Q: The target is a heat shock protein DnaJ domain protein from Pseudobacteroides.

Target sequence: MGNEELNLMLEKLTKLRDQLVKLNEKTGALDRARGMREEILKVGWKGIMEKYHPDVNTQDPAANELFKMYKFVYEDMKKKMMDM

Starting minibinder: PPPPPPPPEDEERLRRKLKIAAKLIKKLTKILKSYIKAVKIYKAVLKDDEDDDDDDEEAKAAKAKRLKRILRAFLKMADEVDEVDEEIDELKAQ

Predicted complex (target, then binder):
Amino acid sequence: MGNEELNLMLEKLTKLRDQLVKLNEKTGALDRARGMREEILKVGWKGIMEKYHPDVNTQDPAANELFKMYKFVYEDMKKKMMDM
Amino acid sequence: PPPPPPPPEDEERLRRKLKIAAKLIKKLTKILKSYIKAVKIYKAVLKDDEDDDDDDEEAKAAKAKRLKRILRAFLKMADEVDEVDEEIDELKAQ
């Protein structure tokens, strides 16, 4: 019966993981957070500044807020690398 | 007569797998709860965007702080989900 108990627990894990997938499909919140991280990795911090820095987007308050969010993500990524 | 030798490593290995699976179930349940809570807070923050009062710098700062906390929560959950996925794969590979 030990292997059967393990199989039941694995089924539970799969169902919980599927619930998270379905929730994220509705909101996209995890994908959006991952997307900001991935863009920084792809274009680098200099690339983010070229797109969103207030100095190149002086007329767009939405770009200023987005830049602040990217800066927060970038600082979080640097903190994790330093903790390695 | 002496008792038989302890069960082979297969029984110990199964016990370890059961402990890992139980820990992962707890972790995923906690992540699901945190996800639902974070989404509710995020939606509440978006609703406040309908305010006309753009002059209030304290309100802007408070909103930015709430959005940073929400973003940090989703980044943390993304990392935790990746860790759980790796552990599930390892558990199944055994």

All structures and binding outcomes here are computed predictions, not measurements.

How does the binder fare with arginine in place of Val81 and proline in place of Leu91?

A: It scores level with the starting design, which remains the baseline. Arg81 keeps valine's contact with target Leu20, reaches Arg17 and Leu30, and forms a salt bridge with Asp31, but repulsion from target Arg34 may offset those gains. Pro91, like leucine, touches target Leu10.

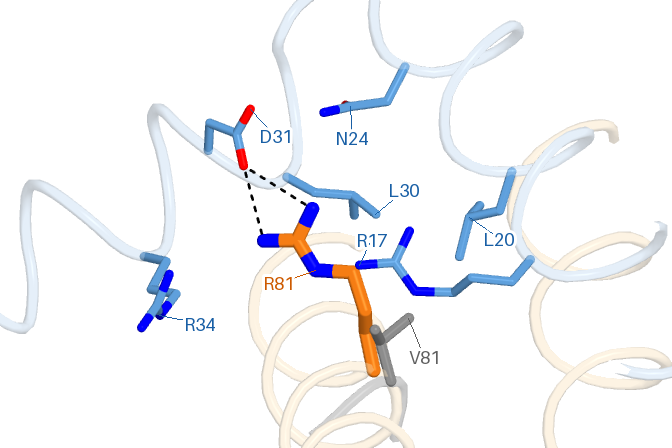
Arginine (orange) in place of Val81 (gray), with target residues including Leu20, Asp31 and Arg34 in blue. The close-ups each come from a single predicted structure, whose polar contacts are dashed; the discussion ignores those that don't recur across predictions.

Q: What about valine in place of Leu24 and threonine in place of Ile25?

A: The pair is computed to be neutral and is not kept. Val24 still meets target Leu13, while the smaller, polar Thr25 retains target Lys12 but loses Met9 and Leu13, at no apparent net cost.

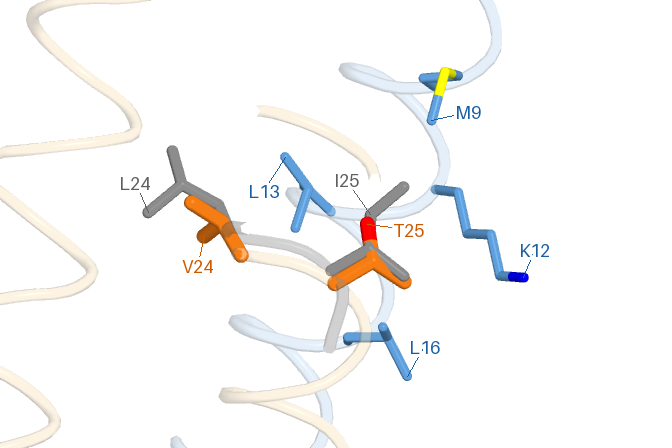
Valine in place of Leu24 and threonine in place of Ile25, with target Met9, Lys12 and Leu13.

Q: And leucine in place of both Lys68 and Ala78?

A: This candidate scores above the baseline and replaces it. Leu68 keeps lysine's contact with target Phe72, offering the ring an uncharged partner. Ala78 touches only target Arg34, whereas leucine also reaches Ala33 and Arg37. Either mutation could help through better nonpolar packing.

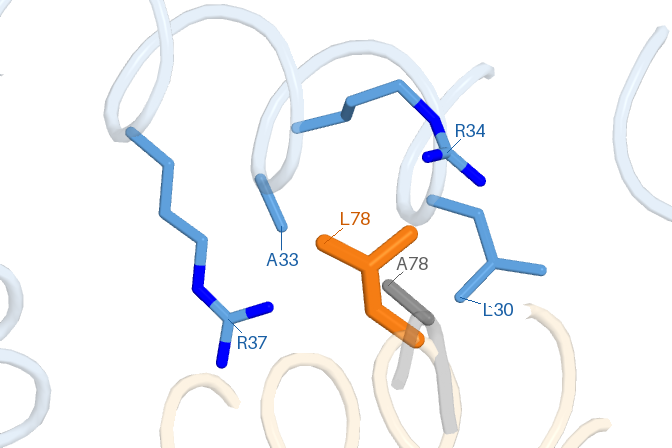
Leucine in place of Ala78, with target Ala33, Arg34 and Arg37.

Q: What comes of tryptophan in place of Leu24 and isoleucine in place of Leu75?

A: They are computed to be strongly unfavorable and are dropped. Trp24 still touches only target Leu13. Ile75 keeps target Phe72 and Val73 and gains Ala33, but loses Asp76 and a backbone hydrogen bond to Arg37. Tryptophan's bulk or isoleucine's branching near the backbone may disturb the fit.

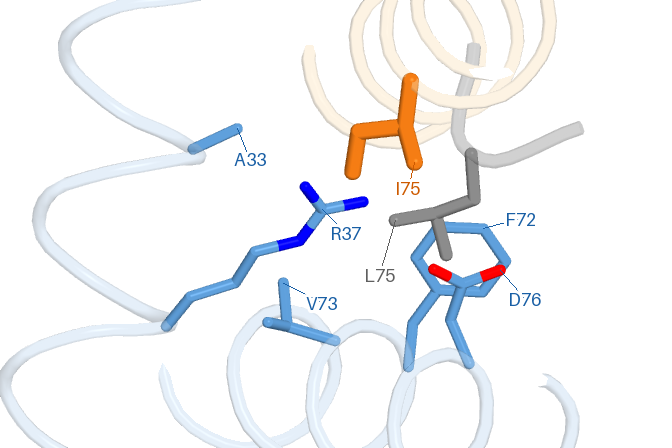
Isoleucine in place of Leu75, with target Ala33, Arg37, Phe72, Val73 and Asp76.

Q: How about phenylalanine in place of Ala64 and alanine in place of Asp89?

A: The combination is computed to be favorable, and both mutations join the baseline. Ala64 has no stable contact, but the ring reaches target Glu65, Lys68 and Met69, and binder Leu68 now meets Met69 too. Position 89 stays off the interface, so the added packing is the likelier cause, though it is not isolated.

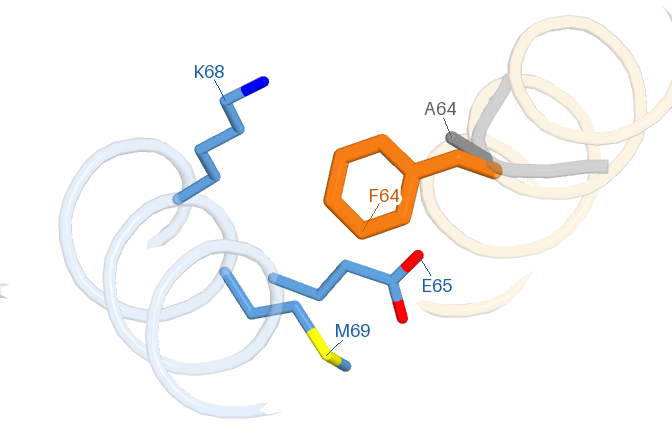
Phenylalanine in place of Ala64, with target Glu65, Lys68 and Met69.

Q: What happens with methionine in place of Leu18 and alanine in place of Glu50?

A: The result is neutral, so the baseline stands. Flexible Met18 adds target Met9 to leucine's contacts with Glu5 and Leu6, while position 50 has no lasting partner either way.

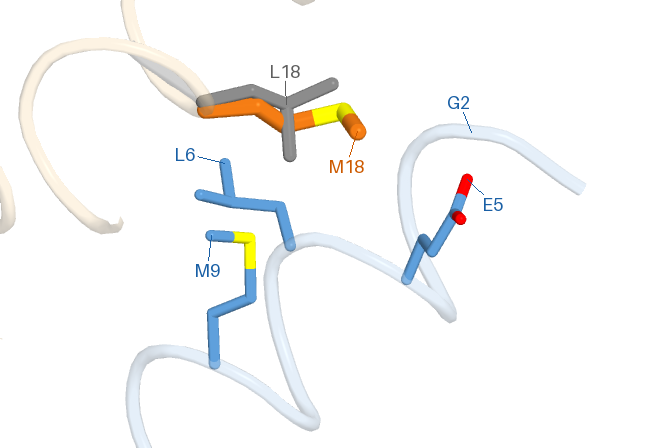
Methionine in place of Leu18, with target Glu5, Leu6 and Met9.

Q: And glycine in place of Ala21 with phenylalanine in place of Leu78?

A: This candidate scores far below the baseline and is discarded. Ala21 rests against target Met9, which glycine only grazes, and glycine also tends to destabilize helices. Phe78 touches target Arg34 and Arg37, where leucine in this baseline touches just Arg34, but the ring may fit poorly. Either mutation could be responsible.

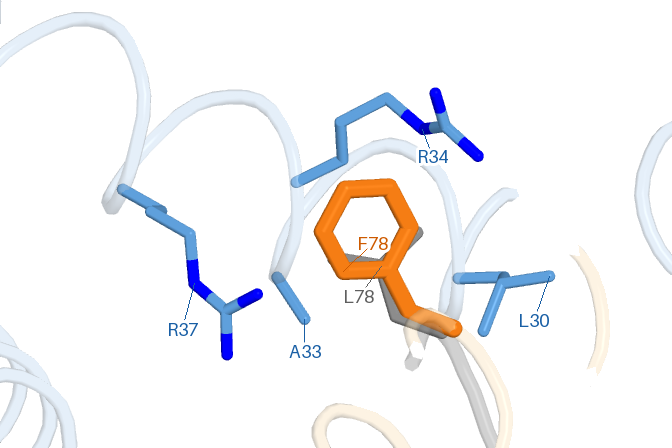
Phenylalanine in place of Leu78, with target Arg34 and Arg37.

Q: What about tryptophan in place of Leu71 and leucine in place of Met77?

A: The pair is computed to be unfavorable and is left out. Leu71 sits against target Met69, Phe72 and Val73. Tryptophan gives up Val73 and spreads to target Arg32, Ala33 and Met36, while binder Leu68 and Phe74 each lose a contact, suggesting that its bulk displaces neighbors. Position 77 only brushes target Leu30 in either form.

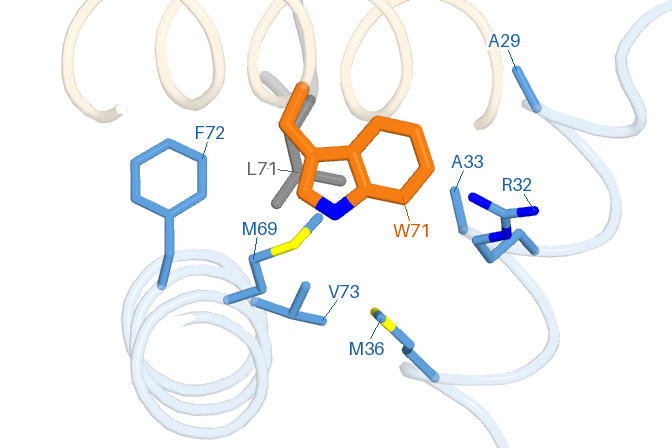
Tryptophan in place of Leu71, with target Met36, Met69, Phe72 and Val73.

Q: How does phenylalanine in place of both Leu14 and Leu78 do?

A: It scores far below the baseline, which stays. Phe14 trades leucine's contacts with target Gly2 and Leu6 for Asn3, and Phe78 again adds target Arg37. Two large setbacks now share Phe78, which casts suspicion on it, although it never appears alone.

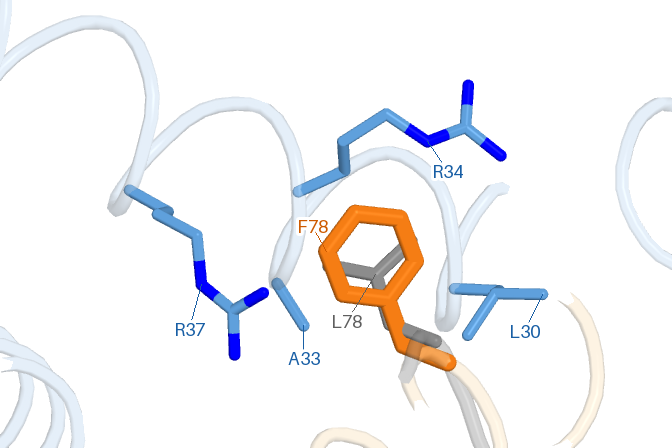
Phenylalanine in place of Leu78, with target Leu30, Ala33, Arg34 and Arg37.

Q: What of arginine in place of Lys17, isoleucine in place of Leu32 and glycine in place of Arg72?

A: Together they score above the baseline, and all three carry forward. Binder Arg17 still touches target Leu6, and Ile32 keeps target Leu16, Gln19 and Leu20. Gly72 largely gives up arginine's contact with target Phe72. These contacts do not explain the gain, and no single mutation can take the credit.

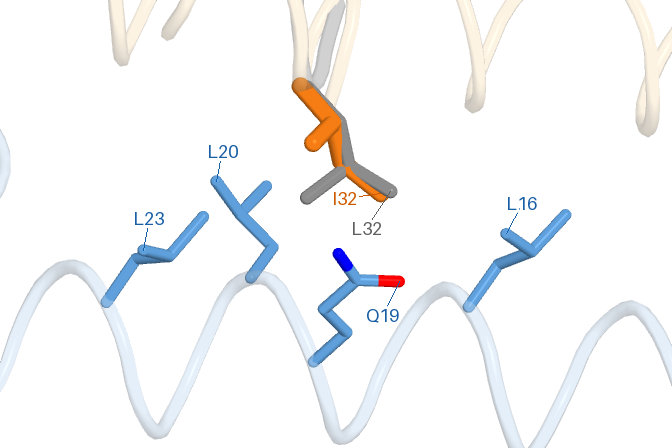
Isoleucine in place of Leu32, with target Leu16, Gln19 and Leu20.

Q: And arginine in place of Glu9 with glutamate in place of Thr29?

A: They are computed to be neutral and are not adopted. Thr29 skims target Leu16, whereas glutamate lies against it and forms a salt bridge with target Lys12. That pairing may only repay the cost of shedding water. Position 9 remains off the interface.

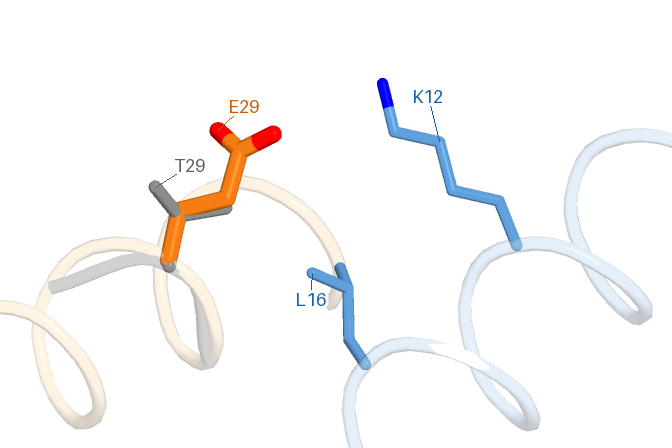
Glutamate in place of Thr29, with target Lys12 and Leu16.

Q: How about arginine in place of Lys19 and leucine in place of Lys63?

A: The candidate scores about even with the baseline and is set aside. Neither position holds a stable target contact before or after.

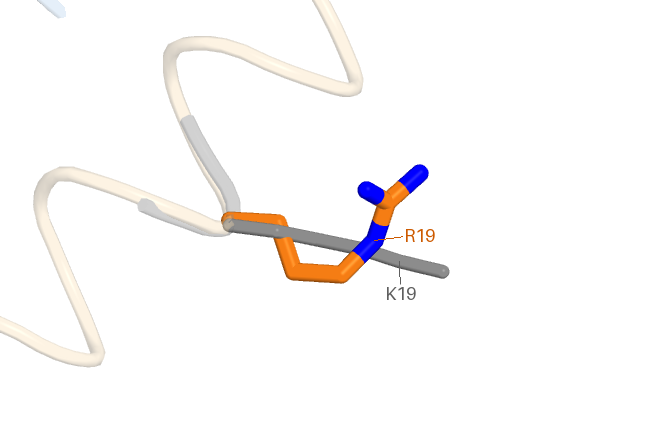
Arginine in place of Lys19, with no target residue near enough to draw.

Q: What follows from proline in place of Ile32, tryptophan in place of Leu75 and tyrosine in place of Asp85?

A: The set is computed to be strongly unfavorable and is dropped. No reliable binding arrangement emerges, so the new contacts are unknown. Proline may break the helix facing target Leu16, Gln19 and Leu20, tryptophan may crowd leucine's site at target Phe72, Val73 and Asp76, and tyrosine cannot reproduce the salt bridge to target Arg17.

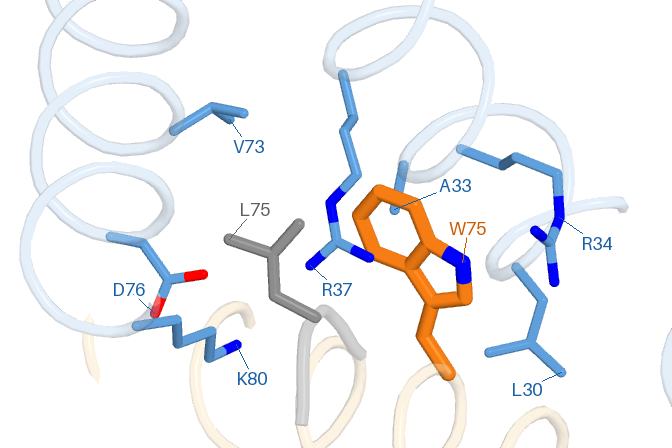
Tryptophan in place of Leu75, overlaid on the earlier design's pose, with target Ala33, Val73 and Asp76.

Q: And alanine in place of Tyr35 with tyrosine in place of Leu75?

A: This scores far below the baseline, and neither is kept. Tyr35 lies against target Leu20, Leu23, Asn24 and Leu30 and hydrogen-bonds to Asn24 and Thr27, while alanine retains only Leu23. Tyr75 keeps leucine's partners, adding target Ala33 and a hydrogen bond to Asp76. Losing Tyr35 is a plausible cause, but bulk at position 75 may also hurt.

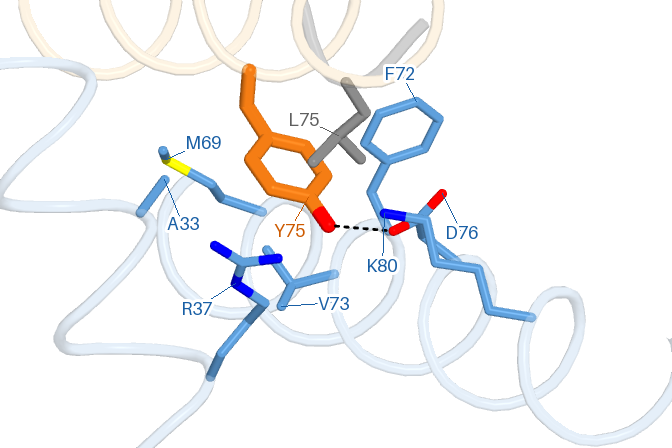
Tyrosine in place of Leu75, with target Ala33, Phe72, Val73 and Asp76.

Q: What about asparagine in place of Leu46, aspartate in place of Ile88 and arginine in place of Lys92?

A: The outcome is neutral, leaving the baseline unchanged. Arg92 keeps lysine's contact with target Leu10 and adds hydrogen bonds to its backbone and to target Thr14. Asp88 mostly loses isoleucine's packing against target Leu13, and position 46 stays out of steady contact.

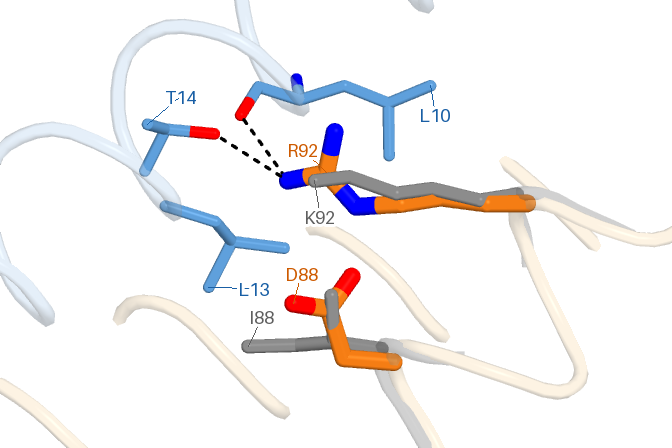
Aspartate in place of Ile88 and arginine in place of Lys92, with target Leu10, Leu13 and Thr14.

Q: How do glutamate in place of Thr29 and arginine in place of Lys92 fare together?

A: They score level with the baseline and are not retained. Glu29 again gains the salt bridge to target Lys12, and Arg92 the hydrogen bonds to target Leu10 and Thr14. Water may compete well for these polar groups.

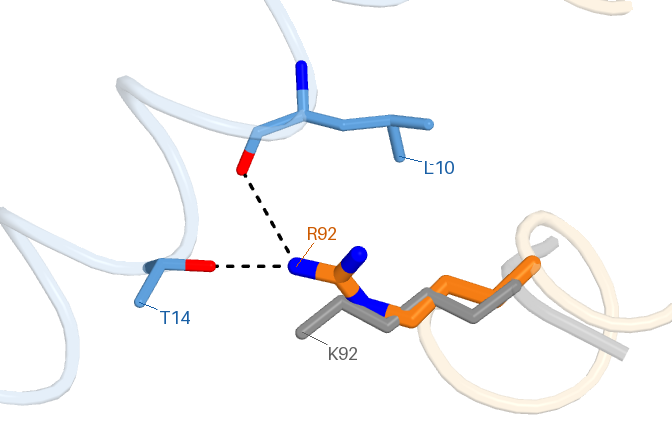
Arginine in place of Lys92, with target Leu10 and Thr14.

Q: And lysine in place of Leu18, glutamine in place of Thr29 and alanine in place of Asp48?

A: This candidate is computed to be neutral, so the baseline holds. Lys18 exchanges target Leu6 for Met9 and pairs its charge with target Glu5. Gln29 meets target Leu16 more fully than threonine does, and position 48 has no regular partner.

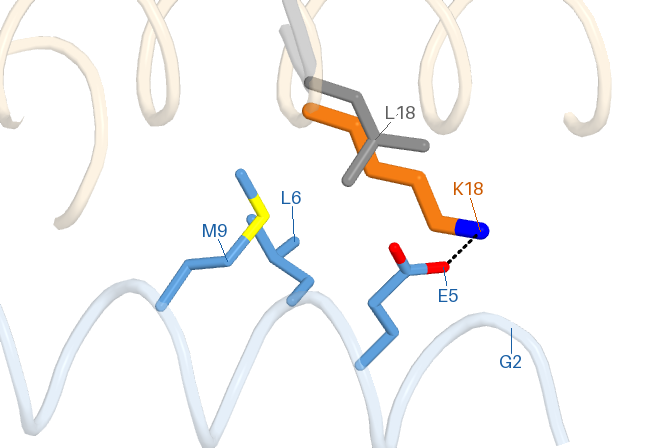
Lysine in place of Leu18, with target Glu5, Leu6 and Met9.

Q: What comes of methionine in place of Leu18 and lysine in place of Glu87?

A: The pair scores about the same as the baseline and is passed over. Met18 again adds target Met9 without evident benefit, while position 87 stays off the interface.

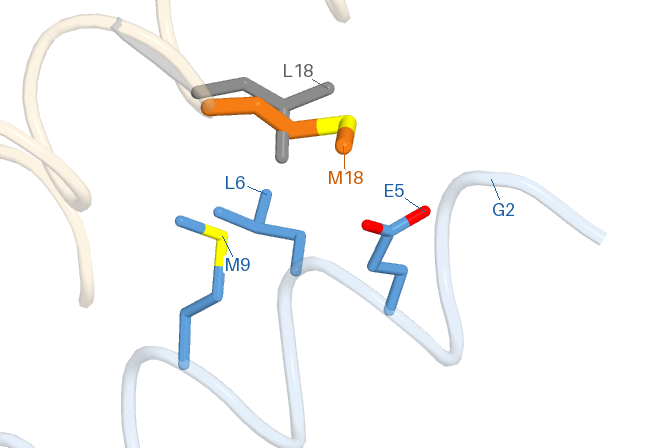
Methionine in place of Leu18, with target Gly2, Glu5, Leu6 and Met9.

Q: How about serine in place of Pro5 and arginine in place of Lys92?

A: They are computed to be neutral, and neither carries forward. Position 5 lies in a loop without lasting target contact. Arg92 keeps target Leu10 and adds a hydrogen bond to Thr14, again to little effect.

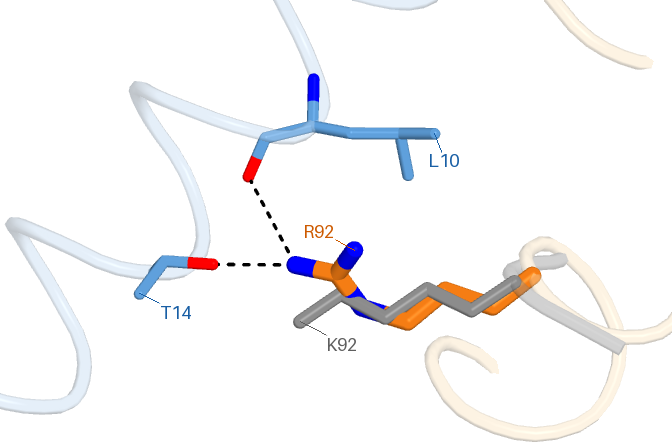
Arginine in place of Lys92, beside target Leu10 and Thr14.

Q: Which design is best overall?

A: The tenth candidate, which scores far above the start and has a confidently predicted interface. Its mutations give it Arg17, Ile32, Phe64, Leu68, Gly72 and Leu78.

Final sequence: PPPPPPPPEDEERLRRRLKIAAKLIKKLTKIIKSYIKAVKIYKAVLKDDEDDDDDDEEAKAAKFKRLLRILGAFLKMLDEVDEVDEEIAELKAQ

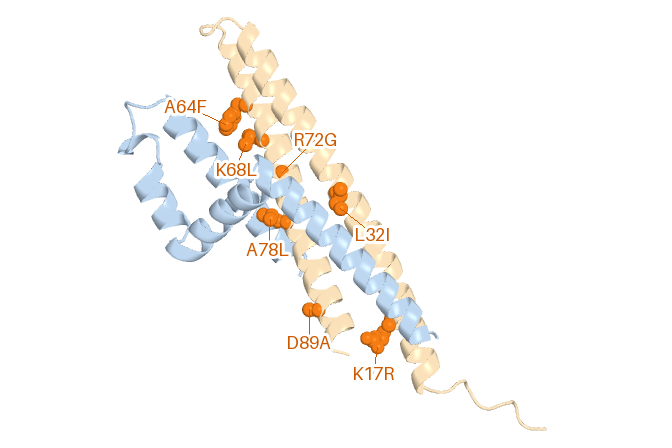
The final complex, with the target pale blue, the binder pale orange and side chains that differ from the start as orange spheres.

Q: What does this target want from a binder?

A: The predictions favor two helices with closely fitted nonpolar faces. On the binder's first helix, Leu14, Ala21, Leu28 and Ile32 follow the target's hydrophobic stripe from Leu6 to Leu20, and Tyr35 supplies both a ring for packing and hydrogen bonds to target Asn24 and Thr27.

On the second, they favor an aromatic residue at 64 and leucines at 68, 71 and 75, covering the patch around target Met69, Phe72 and Val73, plus leucine at 78 beside target Arg34. Acidic binder residues Asp79, Asp82 and Asp85 complement target Arg37, Lys80, Arg34 and Arg17, though their individual value is untested.

Extra polar contacts from binder positions 18, 29, 81 and 92 bring no clear predicted gain. With the caution that these mutations all come in combinations, the predictions favor avoiding large rings at 14, 24, 71, 75 and 78, isoleucine at 75, glycine at 21, proline at 32 and the loss of Tyr35.